# A nanobody against the bacterial UPF0235 protein LEP1GSC192_0262

The starting design is a nanobody that sits against a helix and neighbouring strands of the bacterial UPF0235 protein LEP1GSC192_0262, making much of its contact through CDR2.

Target: MPGRSAVKIQIRVKPNSKKPSVTKGEDGVWVIAVKEPAIEGKANDAVVRAVAEEFGLAPSKVKILKGEKSKLKLLEVYD

Starting design: QVQLVETGGGLVQPGGSLRLSCTASGFTFSSKAMTWYRQAPGKQRELVAVIGRSADLTNYTDSVRGRFTISRDNTKNMVYLQMNSLKPEDTAVYYCNVISNSSWGQGTQVTVSS

Numbering is sequential along each chain, and residues belong to the binder unless marked as the target's.

In CDR2, R53 forms salt bridges with target E53 and E54, and S54 hydrogen-bonds to target E54. L57 rests against a patch including target V22 and W30. A33, V50 and I99 surround target F55, while framework Y37 and L47 meet the target's N-terminal loop.

Every outcome here is computed from predicted structures, with nothing measured. Each variant is built on and compared with the current lead, initially the starting design.

## Variant 1: R53->G, N59->D

What happens when CDR2 loses an arginine and gains an aspartate?

Prediction: The pair is predicted to destabilize the complex greatly, and no reliable binding arrangement emerges. Glycine cannot form R53's salt bridges to target E53 and E54, though D59 may also contribute.

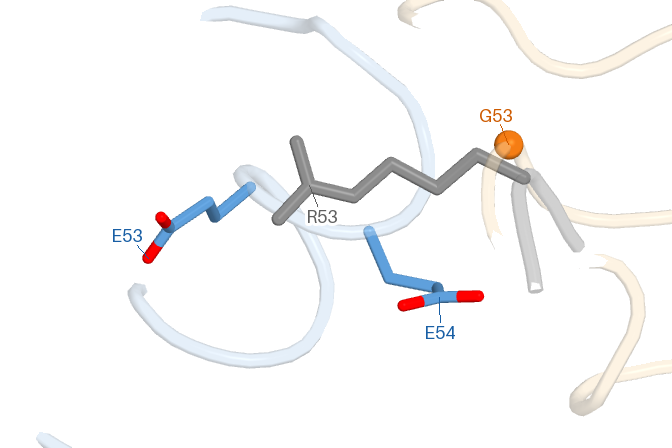
R53->G beside target E53 and E54, with the old side chain gray, the new one orange and target residues blue. These views use one predicted model apiece and draw its polar contacts as dashes; only those that persist from model to model count as bonds in the text.

## Variant 2: K32->A, T35->I, V50->N

How do these CDR1 and CDR2 substitutions fare?

Prediction: Predicted affinity decreases. A32 lacks lysine's hydrogen bond to the target G56 backbone, and polar N50 only grazes target V7 and F55, where valine fitted snugly. Either loss could matter, and I35 adds no lasting contact.

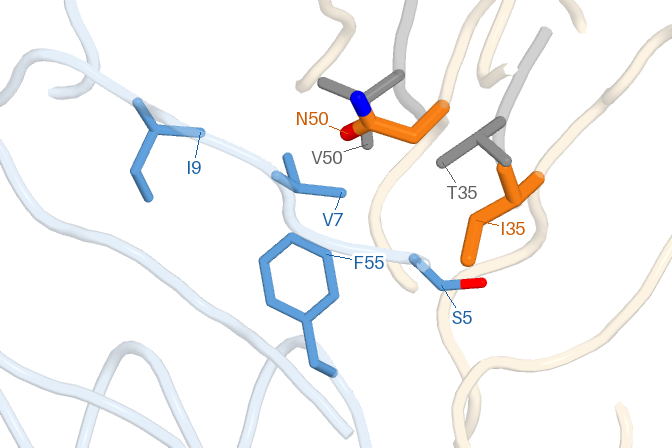
V50->N and T35->I with target S5, V7, I9 and F55.

## Variant 3: A55->G

Does removing a CDR2 methyl group matter?

Prediction: Predicted affinity is essentially unchanged. Alanine has no stable contact, and glycine merely brushes target E54. The binder shifts, losing R53's salt bridge to that glutamate, and the current lead stays.

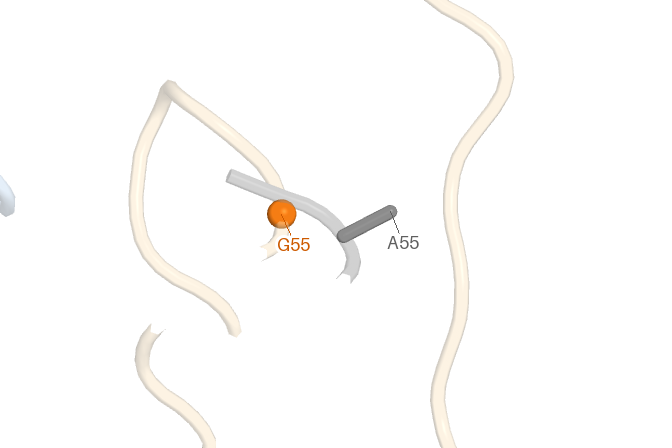
A55->G, with no target residue near enough to draw.

## Variant 4: G52->D, V98->F

What do an added acid and an aromatic ring do?

Prediction: This variant is predicted to bind far more weakly, with its placement uncertain. G52 lies by target W30 and E54, where aspartate could bring crowding or repulsion. The effect of F98 cannot be separated.

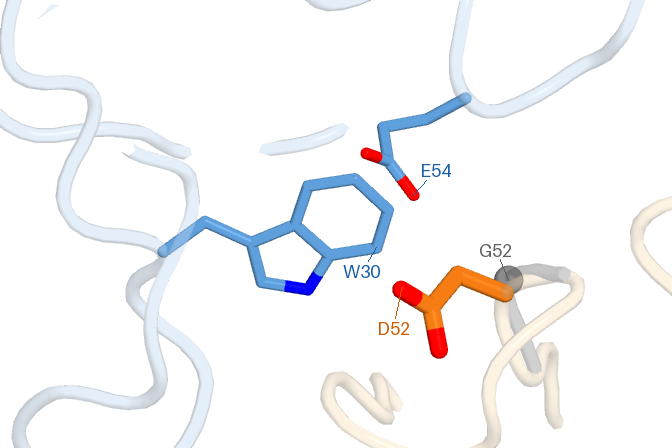
G52->D with target W30 and E54.

## Variant 5: G52->Y, L57->I, S102->W

How do two aromatics and a leucine isomer affect binding?

Prediction: Predicted affinity falls sharply, and the model finds no convincing fit. Tyrosine may be too large beside target W30 and E54, but the other substitutions could share responsibility.

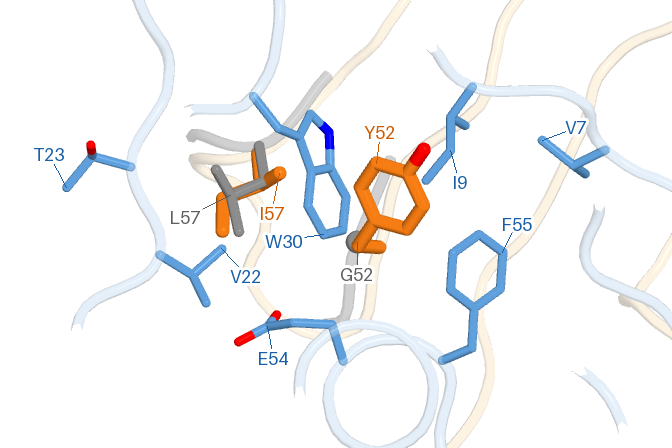
L57->I and G52->Y with target residues including V22, W30, E54 and F55.

## Variant 6: R53->G, L57->I

What if glycine at 53 accompanies isoleucine at 57?

Prediction: Weaker binding is predicted, without a dependable structure. Removing arginine's contacts with target E53 and E54 is a plausible cause, although the side chain beside target V22 also changes shape.

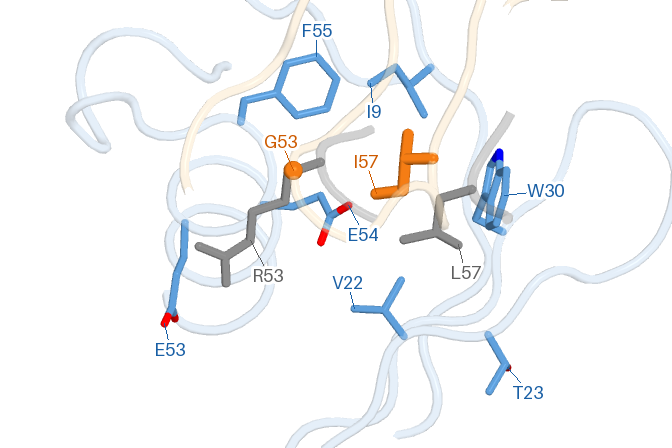
L57->I and R53->G with target residues including V22, W30, E53 and E54.

## Variant 7: S100->D

What does a negative charge in CDR3 do?

Prediction: It is predicted to stabilize the complex. Serine only skims target L57 and D79. Aspartate settles against target L57, forms a salt bridge with target K61 and hydrogen-bonds through its backbone to target D79. These gains apparently outweigh a lost hydrogen bond from S54 to target E54. This becomes the current lead.

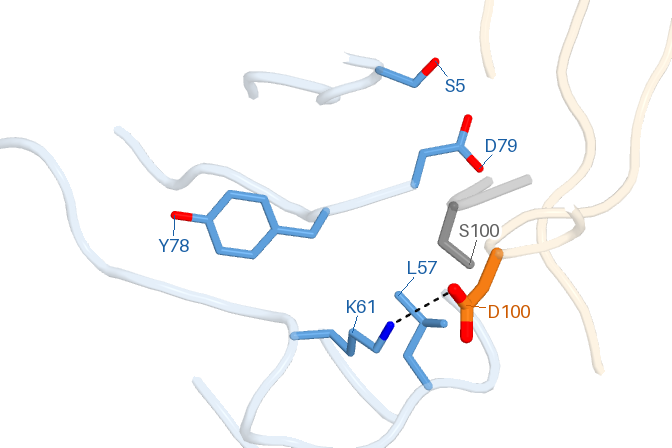
S100->D with target S5, L57, K61, Y78 and D79.

## Variant 8: S54->V

How does valine compare with serine here?

Prediction: The variant is predicted to bind more weakly. Valine keeps the backbone hydrogen bond to target E54 and adds packing, but a nonpolar group may be a poor neighbour for that carboxylate.

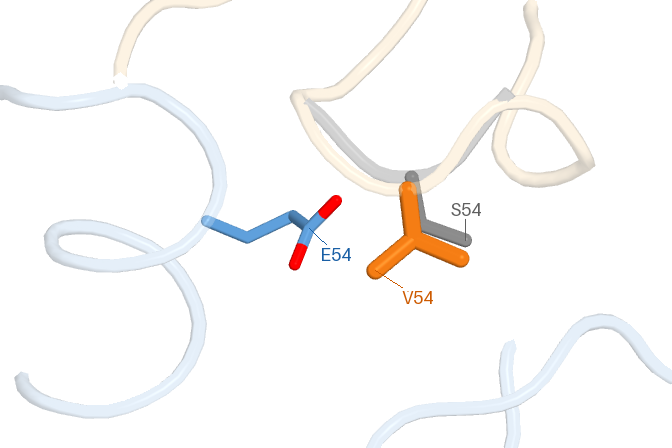
S54->V beside target E54.

## Variant 9: S31->R, G52->H, T58->S

What follows from enlarging two side chains and trimming another?

Prediction: A large decrease in affinity is predicted, with no trustworthy docking. As with aspartate and tyrosine, histidine may not fit at 52 near target E54, although none is tested alone.

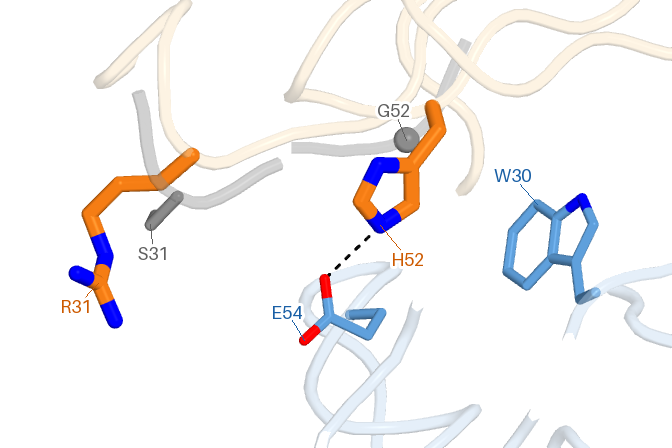
G52->H and S31->R with target W30 and E54.

## Variant 10: R53->K, L57->I

Do two conservative substitutions make a difference?

Prediction: They are predicted to destabilize the complex. Lysine retains the backbone hydrogen bonds but loses the salt bridges to target E53 and E54, while I57 keeps leucine's partners. Arginine's reach and geometry may therefore matter beyond its charge.

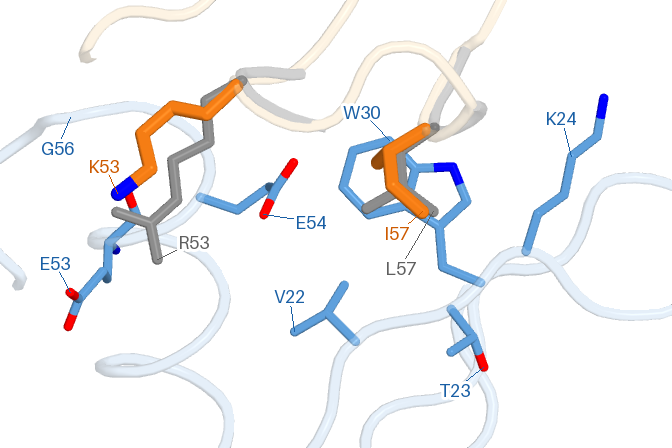
L57->I and R53->K with target residues including V22, W30, E53 and E54.

## Variant 11: V50->D, V98->F

What happens when two valines become aspartate and phenylalanine?

Prediction: Much weaker binding is predicted, and the binder's position is unresolved. V50 touches hydrophobic target V7 and F55, where burying a charge is probably costly. F98, shared with variant 4, could also be responsible.

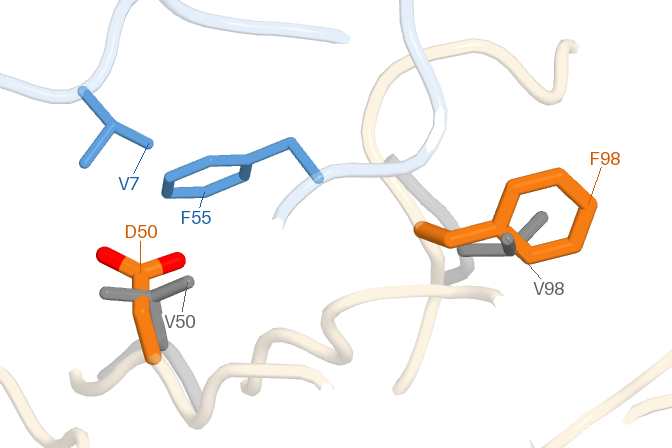
V50->D and V98->F with target V7 and F55.

## Variant 12: R53->S, L57->I

How does serine at 53 fare alongside isoleucine?

Prediction: Predicted affinity decreases steeply. Serine hydrogen-bonds to target E54 but lacks arginine's packing and salt bridges, and I57 loses contact with target K24. Both losses may contribute.

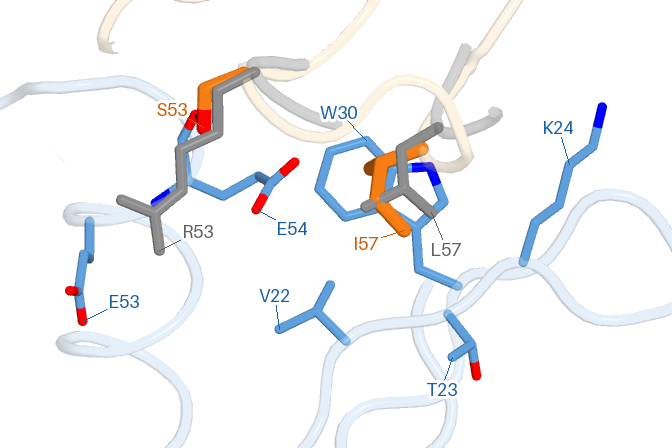
L57->I and R53->S with target residues including K24, W30, E53 and E54.

## Variant 13: T58->I

What does a nonpolar side chain at 58 do?

Prediction: It is predicted to destabilize the complex. Isoleucine keeps the backbone hydrogen bond to target W30 and adds packing there. However, R53 loses a salt bridge and a hydrogen bond to target E54, suggesting a cost elsewhere in the loop.

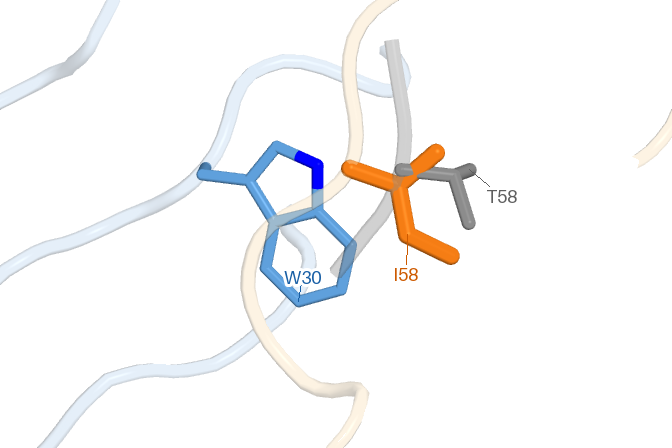
T58->I beside target W30.

## Variant 14: A33->I, D56->E, N101->Q

What if one side chain grows in each CDR?

Prediction: The design is predicted to bind far more weakly and has no well-defined placement. A33 sits against target F55, their backbones hydrogen-bonded. Isoleucine might obstruct that approach, though its effect is not isolated.

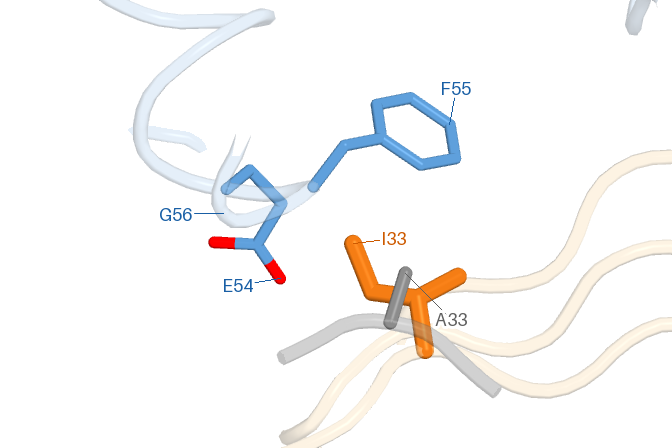
A33->I with target E54, F55 and G56.

## Variant 15: A55->G, T58->I

How do these two substitutions behave together?

Prediction: Predicted affinity increases. I58 again adds packing against target W30, while G55 makes only light contact. D56 now meets target V22 and W30, and S54 regains its hydrogen bond to target E54, although R53 loses its salt bridge there.

Separately, A55->G is neutral in the starting design and T58->I is unfavorable, so glycine may let the loop accommodate isoleucine. Both join D100 in the current lead.

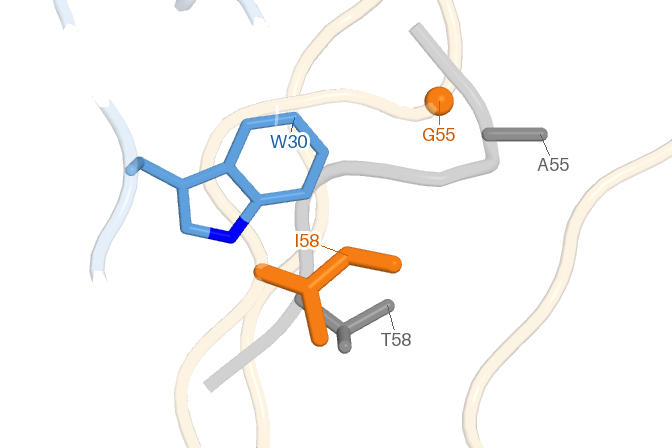
T58->I and A55->G with target W30.

## Variant 16: S31->T, S54->G

What comes of replacing two serines?

Prediction: The pair is predicted to destabilize the complex strongly. T31 stays peripheral, whereas G54 loses the side-chain hydrogen bond to target E54. R53 also loses a bond to that glutamate, so a loosened CDR2 is a plausible explanation.

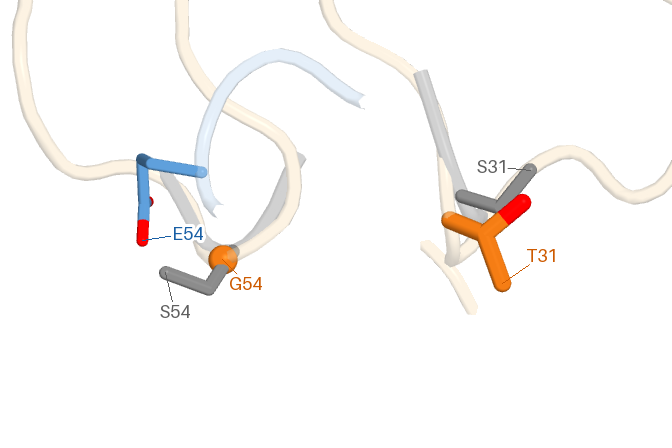
S54->G and S31->T with target E54.

## Variant 17: T35->I, L57->F, D100->N

How does binding respond to more hydrophobic bulk and less charge?

Prediction: Predicted affinity drops greatly. N100 loses the salt bridge to target K61. F57 reaches target I11 but gives up target W30, V51 and F55, while I35 scarcely engages. The losses seem to outweigh new hydrogen bonds elsewhere.

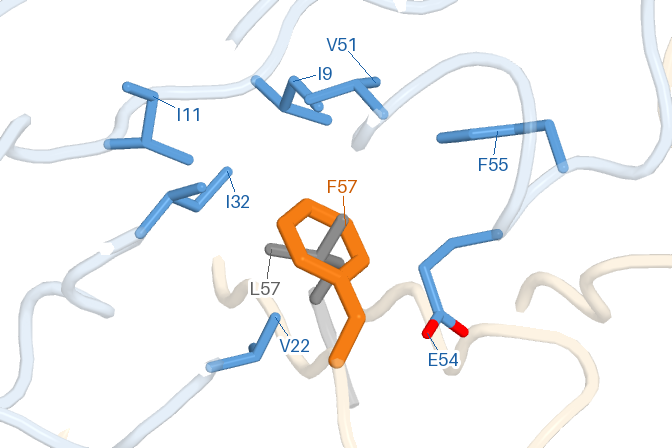
L57->F with target I9, I11, V22, I32, V51, E54 and F55.

## Variant 18: A33->W, D56->R, I58->Y

What do two aromatics and a charge reversal bring?

Prediction: Far weaker binding is predicted, with no credible bound arrangement. Tryptophan may crowd target F55 where alanine fits, but the substitutions near target V22 and W30 could also interfere.

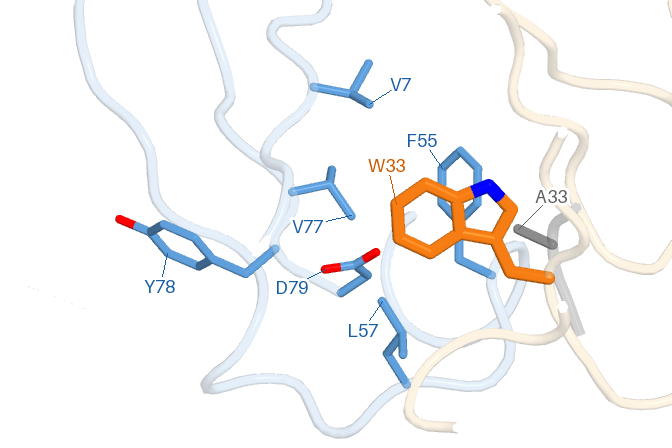
A33->W with target residues including V7, F55, L57 and V77.

## Variant 19: D56->H, L57->I, N101->D

What if CDR2 loses an acid, CDR3 gains one and leucine becomes isoleucine?

Prediction: This variant is predicted to bind more tightly. H56 keeps aspartate's contacts with target V22 and W30, removes a like-charge pairing with target E54, and adds packing and a backbone hydrogen bond there. I57 touches less of the target than leucine, and D101 only brushes target R4.

Y37 and Q44 gain contacts with the target's N-terminal loop, while R53 loses its salt bridge to target E53. Relief of repulsion is a reasonable explanation, but no substitution is isolated. All three enter the current lead.

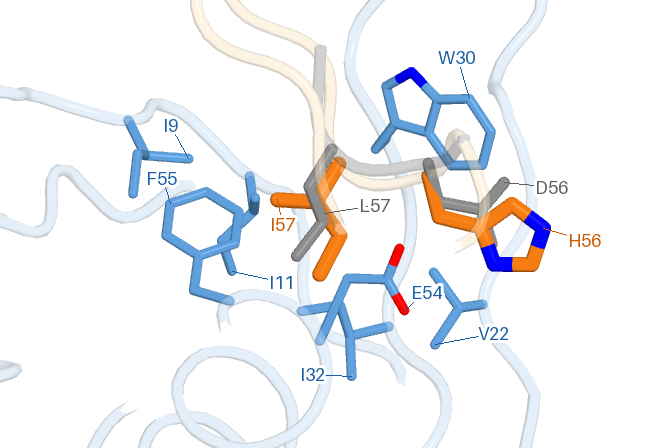
L57->I and D56->H with target residues including V22, W30, E54 and F55.

## The final design

Variant 19 is the best overall and is predicted to bind far more tightly than the starting design, with a confidently modelled interface. It carries A55->G, D56->H, L57->I, T58->I, S100->D and N101->D.

Final sequence: QVQLVETGGGLVQPGGSLRLSCTASGFTFSSKAMTWYRQAPGKQRELVAVIGRSGHIINYTDSVRGRFTISRDNTKNMVYLQMNSLKPEDTAVYYCNVIDDSSWGQGTQVTVSS

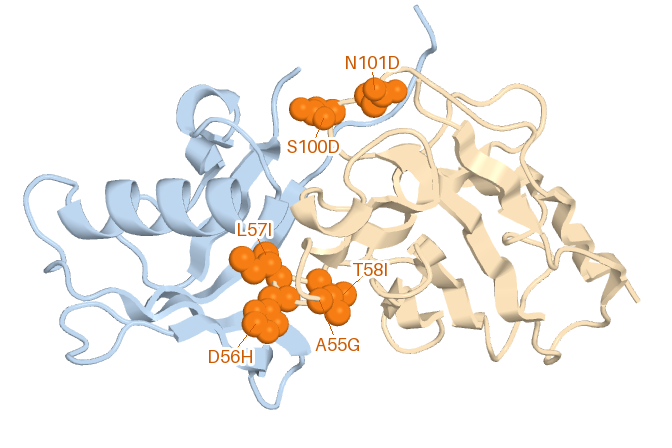
The final complex, with the target pale blue, the binder pale orange and side chains that differ from the start as orange spheres.

## What this target wants from a binder

The predictions favor nonpolar side chains around target F55 and V7: small A33, with V50 and I99. Near target V22 and W30, they favor leucine or isoleucine at 57, and isoleucine at 58 when paired with glycine at 55. Framework Y37, Q44, R45 and L47 hold the target's N-terminal loop.

Target E54 is the polar centre, best served by R53, S54 and, in combination, H56. Arginine appears preferable at 53 and aspartate at 100, although their salt bridges are absent from the final model.

The predictions argue against replacing S54 with valine or glycine. More tentatively, because these substitutions come in groups, they disfavor bulk at 33, replacing G52, polar residues at 50, and phenylalanine at 57 or 98.